Tuning a minibinder against a bacterial cysteine hydrolase

The target is a bacterial cysteine hydrolase, or possibly one domain of it.

Target sequence: MEIEKNSALLVIDIQQEDFLLKGLKVDTLYLIGGLTDVCIHYTAVDAHQHDYHLRVVTDAVAGSSEEAHRYALKAIQYLQRDALITVKDVEDE

Starting binder: GLNGVFKFDEDSDTLIDEDGEEYPIEAVFSEPFEKMLKANGNEKKDKKVFKNMKRFAKVMKKKLKKQQ

This is the structural model for those sequences.
Amino acid sequence: MEIEKNSALLVIDIQQEDFLLKGLKVDTLYLIGGLTDVCIHYTAVDAHQHDYHLRVVTDAVAGSSEEAHRYALKAIQYLQRDALITVKDVEDE
Amino acid sequence: GLNGVFKFDEDSDTLIDEDGEEYPIEAVFSEPFEKMLKANGNEKKDKKVFKNMKRFAKVMKKKLKKQQ
Repeated sequence: MEIEKNSALLVIDIQQEDFLLKGLKVDTLYLIGGLTDVCIHYTAVDAHQHDYHLRVVTDAVAGSSEEAHRYALKAIQYLQRDALITVKDVEDE
Repeated sequence: GLNGVFKFDEDSDTLIDEDGEEYPIEAVFSEPFEKMLKANGNEKKDKKVFKNMKRFAKVMKKKLKKQQ
């Protein structure tokens, strides 16, 4: 899998303040960090509403529980069908 | 902080934040960040996930350089 050139990496801390997503001059955001079901999910929704292409790295995000993690990822995929990726998929090209 | 929005420097193993400050990839994925993740999740699984965060940043940089 190729990496989008016009992109930024969002490293999300569990207790972070809101990112200023407007005006980043990219079309694609790669999300890693935690928690999947809290800050990752909130940031993904906000990024989607700002018309960014989402790329959530599912094996590089940590959830508060396995169940909460899975449900948050499904919700993100509902926003954008192609949003869910893995480190493994990127490396294996 | 330890978190943020980053772009990659073309010539080094650094990430560039919104203010133009450069950080080694290793500095972004530091022990305080790892401990915070583990305190709020499943410690065993989160150790592997944290390793994957650093691994993804390195792979992303390598691919962006190679794909040019």

All structures and binding effects here are model predictions, and experiments might disagree.

When N3G and Y23H are modeled together, the complex is stabilized. Binder Asn3 rests against target Asp13, whereas glycine only grazes Asp13 and Val11. Position 23 stays off the interface, and binder Phe33 picks up target Ile12. A more flexible loop may help, but neither mutation is tested alone. Both enter the baseline.

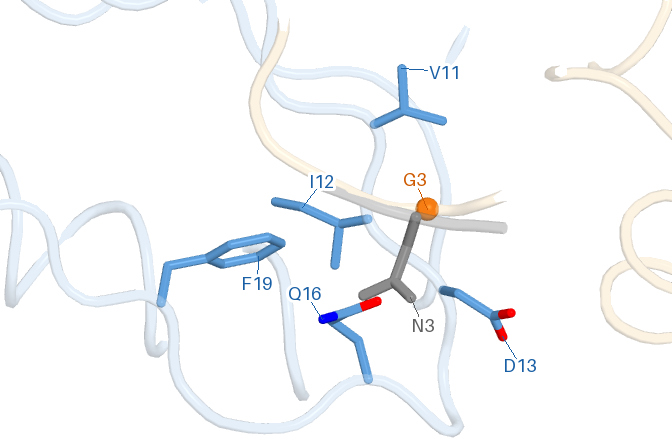
N3G near target Val11 and Asp13, with the old side chain gray, the new one orange and target residues blue. Dashes in these pictures mark polar contacts in a single prediction; the text counts only contacts that most of the models share.

The V5P, T14V, K35R variant is a worse predicted binder than the baseline. Pro5 keeps target Leu10 and Leu24 but loses Phe19, and the backbone hydrogen bond to target Val11 moves from binder Gly4 to Gly3. Proline probably distorts this strand. The other two positions have no lasting target contact.

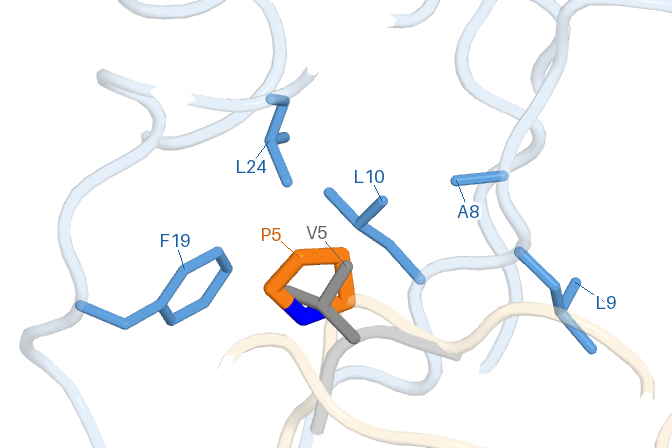
V5P with target Leu10, Phe19 and Leu24.

E18W, V49W and A57Y in the binder greatly weaken predicted binding. Trp18 reaches target Leu24 and Tyr57 merely brushes Leu9. Val49 sits on the target's Ala60, Val61 and Ala62, but Trp49 loses Ala60, perhaps because it is too bulky for that loop.

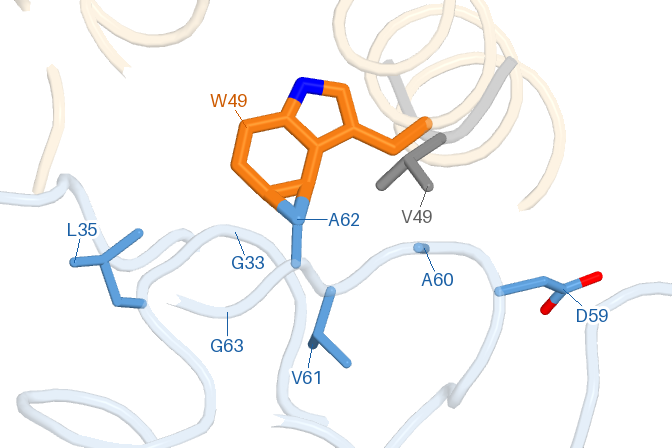
V49W with target Ala60, Val61 and Ala62.

Against the baseline, the F6E, K45I, Q67Y variant loses on predicted affinity. Glu6 gives up Phe6's backbone bond to target Leu9 and its packing on Val11, likely a poor site for a charge. Ile45 cannot keep Lys45's salt bridge to target Glu66. Tyr67 adds a hydrogen bond to target Glu2, while the binder as a whole shifts.

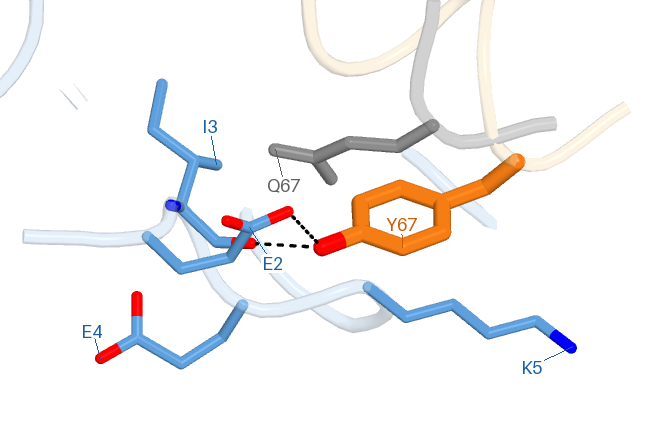
Q67Y with target Glu2, Ile3 and Lys5, the old binder overlaid on the new pose.

With F6L, M36E and F56Y, the modeled interaction is severely undermined. Leu6 preserves the strand contacts, and Glu36 trades target Asp13 for a hydrogen bond to Gln15. Tyr56 stays in the target's hydrophobic patch, swapping Ile3 for Ile32. Binder Phe33 also leaves target Val11 and Ile12, but no single culprit can be named.

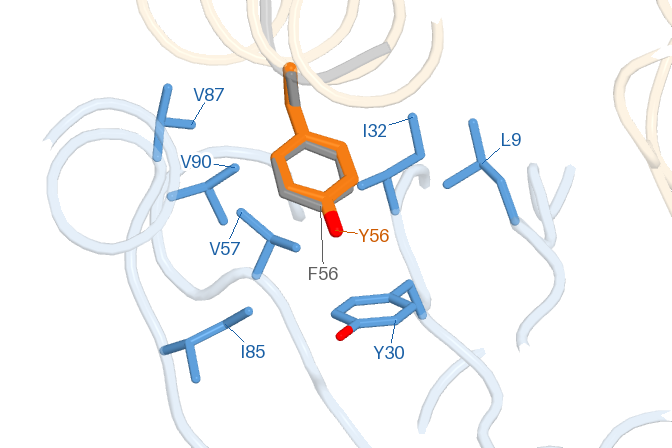
F56Y with target Leu9, Tyr30, Ile32 and Val57.

Modeling K63Q leaves the complex about as stable as before. Like lysine, glutamine hydrogen-bonds to the backbone of target Met1 and Val90. It adds a bond to Ile3 but stops packing on Val90, so the charge seems dispensable. The baseline is unchanged.

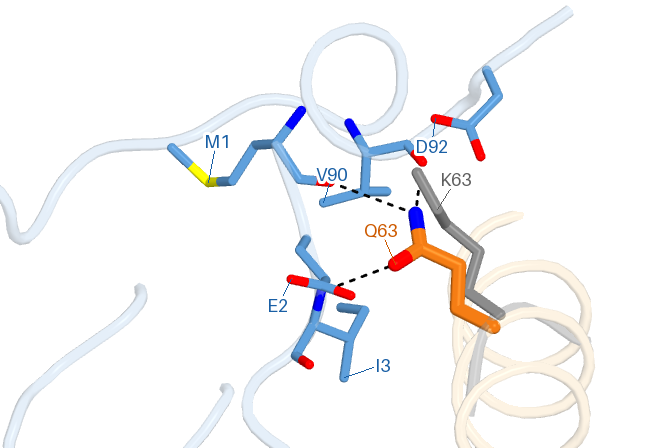
K63Q with target Met1, Ile3 and Val90.

The F6N, E18D, Q68P variant is predicted to bind less well than the baseline. Asn6 loses hold of the target, and neighboring binder Gly4 and Lys7 lose their hydrogen bonds to its backbone. Positions 18 and 68 are marginal before and after, so suspicion falls on the small polar residue in the strand.

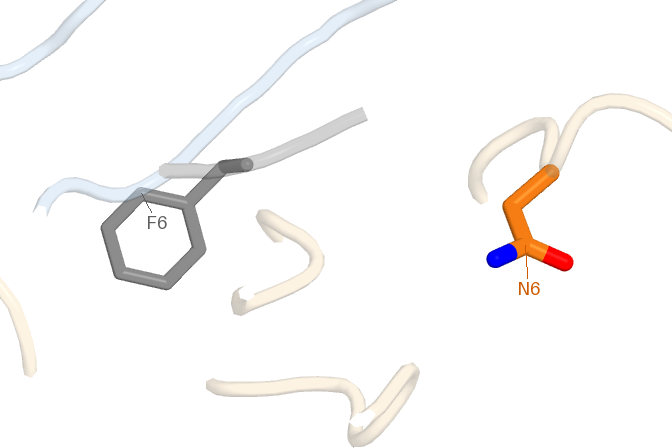
F6N, the old binder overlaid on the new pose, with no target residue near enough to draw.

M36Y, M53I and R55F sharply weaken computed binding. Tyr36 exchanges target Asp13 for Leu35, Ile53 no longer reaches target Gly33, and Phe55 forfeits Arg55's salt bridge to target Glu91. Losing methionine's reach and arginine's charge could both matter.

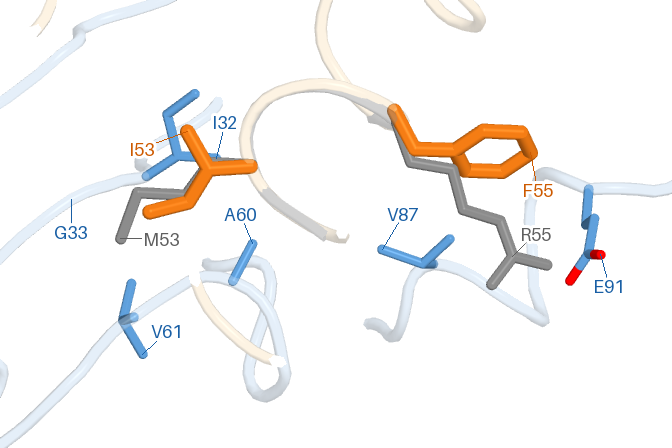
M53I and R55F with target Ile32, Gly33, Ala60 and Glu91.

The P32V variant beats the baseline on predicted affinity. Proline makes no lasting contact from the binder's first helix, whereas valine nestles against target Asp13 and Gly33. Binder Lys35 now forms a salt bridge with Asp13, although Phe33 leaves target Val11 and Ile12. Added packing and a more regular helix plausibly explain the gain, and P32V is kept.

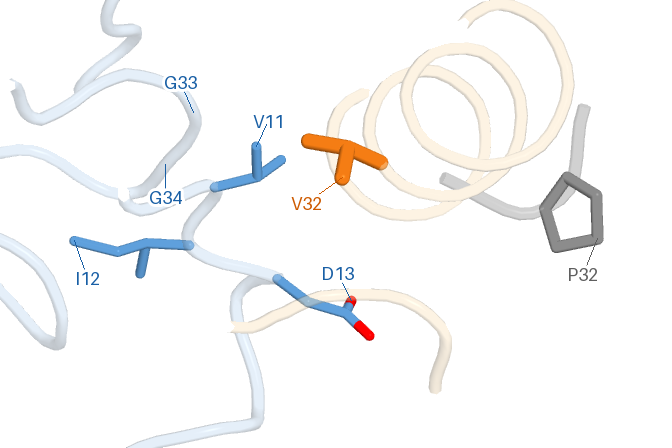
P32V with target Asp13 and Gly33, the old binder overlaid on the new pose.

V49I and K63Q leave the modeled interaction essentially undisturbed. Ile49 retains valine's contacts and adds target Asp59, so a little extra bulk appears to fit. Gln63 bonds to the backbone of target Ile3 in place of Met1. Neither is kept.

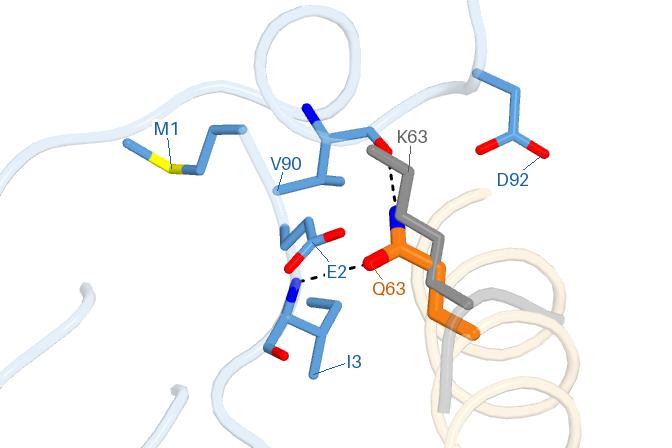
K63Q with target Met1, Ile3 and Val90.

When F8V and D46M are modeled, stability hardly changes. Val8 settles onto target Leu9 and Met46 onto Ala62, both only grazed before. Binder Met60 loses Leu9, which may offset these gains.

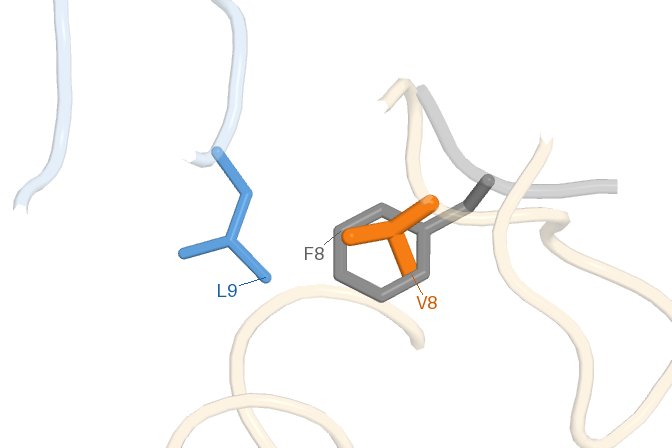
F8V beside target Leu9.

The D46A, F56Y variant is predicted to bind about as well as the baseline. Ala46 drops a marginal contact. Tyr56 keeps target Leu9, Tyr30, Val57 and Val90 while losing Ile3 and Val87. Tyrosine is tolerable here, so it may not have caused the earlier large drop.

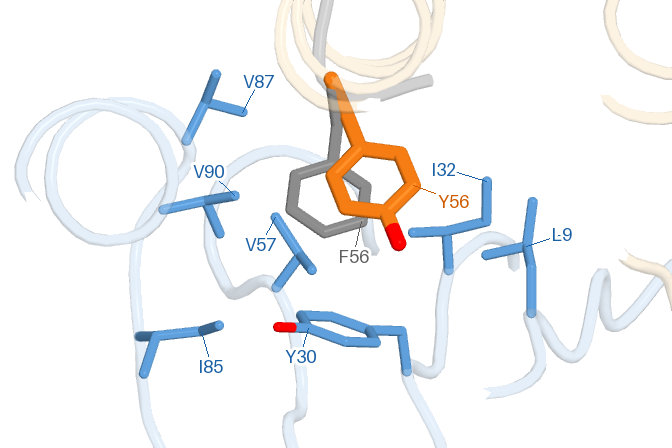
F56Y with target Leu9, Tyr30, Val57 and Val90.

V32R and F56W weaken predicted binding by a wide margin. Arg32 loses valine's contacts with target Asp13 and Gly33. Trp56 leaves target Ile3, Leu9 and Tyr30, picking up Ile85, and the binder shifts. Either residue may be too large for its site.

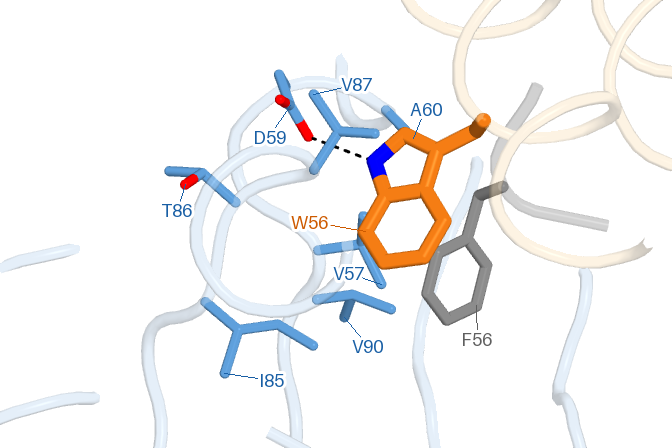
F56W with target Val57, Ile85, Val87 and Val90.

Against the baseline, F29L, K35D and K45L tie on predicted affinity. Leu29 keeps target Val11 but loses Ile32. Asp35 replaces the salt bridge to target Asp13 with a like-charge approach, and Leu45 abandons the bridge to Glu66. Neither bridge looks essential, though new contacts, such as binder Val32 on target Val11, may compensate.

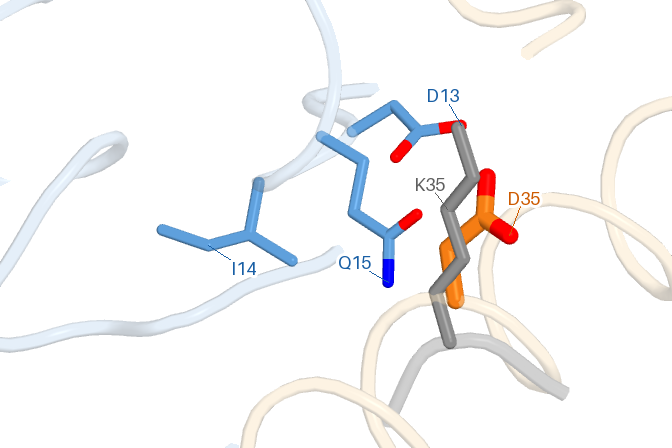
K35D with target Asp13, Ile14 and Gln15.

With G4M, V49I and M53V, the computed interaction is badly undermined. Met4 keeps its backbone bond to target Val11, and Ile49 loses Val61. Val53 retains target Ile32 but not Gly33 or Ala60, and the binder repositions. Since V49I was tolerated earlier, a crowded position 4 or an underfilled position 53 is the likelier cause.

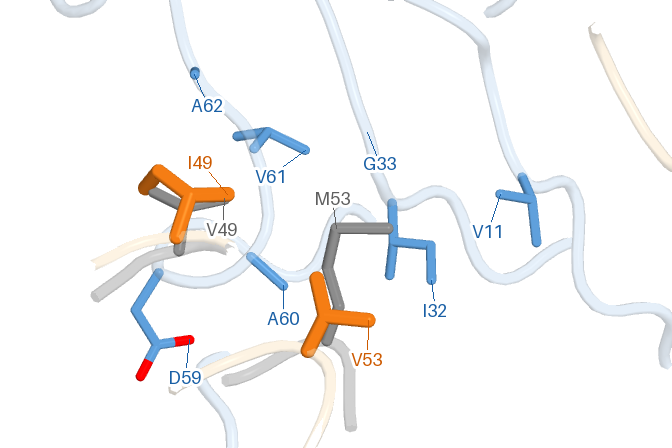
V49I and M53V with target Ile32, Gly33, Ala60 and Val61.

Modeling F6Y leaves the complex roughly as stable. Tyrosine's backbone bonds to target Val11 instead of Leu9, and its packing moves from Val11 to Asp13. Keeping an aromatic ring seems sufficient, but the baseline stays as it is.

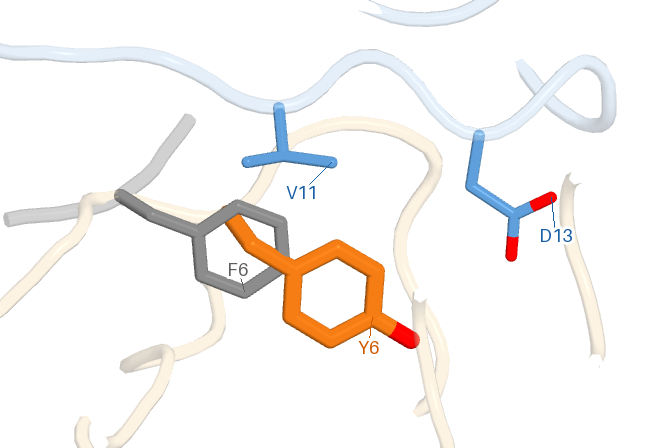
F6Y with target Val11 and Asp13, the old binder overlaid on the new pose.

The V32S, V49M, L64Y variant is a far worse predicted binder. Met49 adds target Gly33, and Tyr64 moves from target Ile3 to Lys5. Ser32, like arginine before it, loses valine's packing, which suggests a compact hydrophobic residue belongs there.

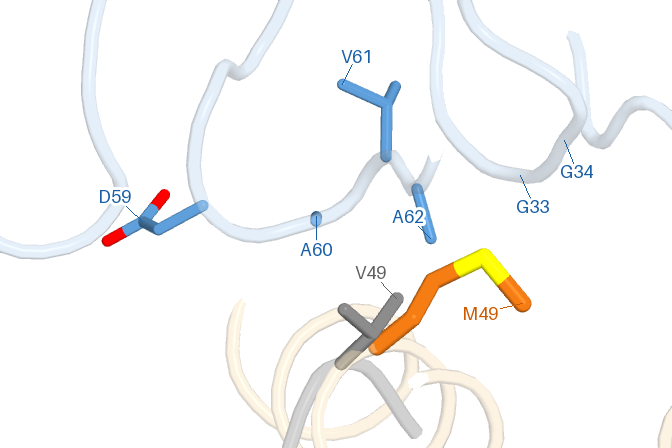
V49M with target Gly33, Ala60, Val61 and Ala62.

R55Y alone weakens predicted binding. Tyrosine still lies against target Val87, but offers Glu91 a hydrogen bond and packing in place of arginine's salt bridge. Binder Val59 also loses Glu91. Together with the Phe55 variant, this suggests a positive charge is useful here.

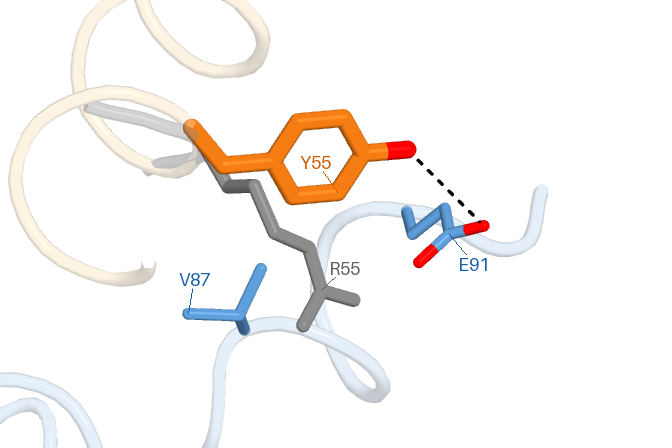
R55Y with target Val87 and Glu91.

The F6Y, K35D, K63Q variant wins against the baseline on predicted affinity. Tyr6 keeps the backbone bond to target Leu9 and the packing on Val11. Asp35 still lies against target Asp13 and Ile14, despite sharing Asp13's charge, and Gln63 bonds to the backbone of target Ile3 and Val90. Each previously appeared in a tie, and the contacts do not explain the joint gain. All three are kept.

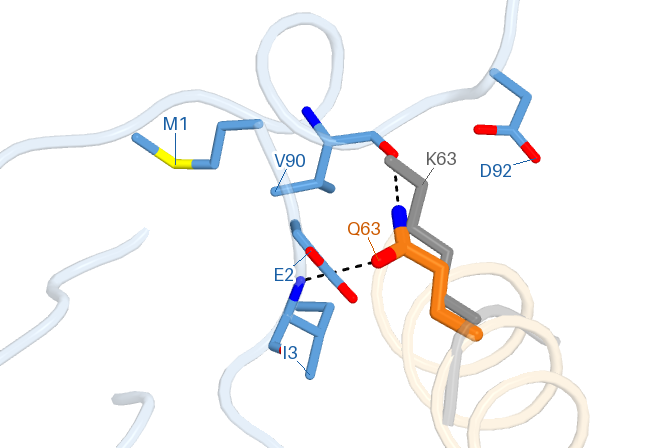
K63Q with target Met1, Ile3 and Val90.

That makes it the best design overall, carrying N3G, F6Y, Y23H, P32V, K35D and K63Q. It is predicted to bind far better than the start, with a confidently modeled interface.

Final binder: GLGGVYKFDEDSDTLIDEDGEEHPIEAVFSEVFEDMLKANGNEKKDKKVFKNMKRFAKVMKKQLKKQQ

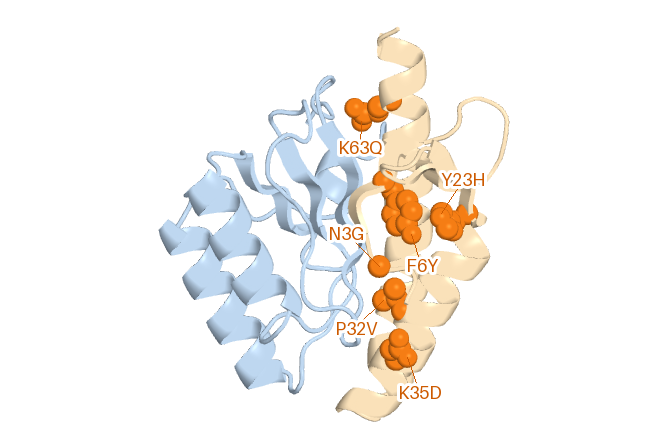
The final complex, target pale blue and binder pale orange, with changed side chains as orange spheres.

For this target, the predictions favor a binder strand paired with target Leu9 and Val11, with glycines at binder positions 3 and 4, valine at 5 and an aromatic residue at 6. On the first helix, they favor a compact hydrophobic residue at 32, against target Asp13 and Gly33.

On the second helix, they favor valine or perhaps isoleucine at 49, methionine at 53 to reach target Ile32, Gly33 and Ala60, and arginine at 55 for target Glu91. Position 56 suits phenylalanine or tyrosine against target Leu9, Tyr30, Val57 and Val90, and 63 suits glutamine or lysine, bonding to the target backbone. Positive charge at 35 and 45 appears optional.

The predictions disfavor an aromatic at 55. With less certainty, since these come from combined mutations, they also disfavor proline at 5, glutamate or asparagine at 6, serine or arginine at 32, beta-branched residues at 53, and tryptophan at 49 or 56.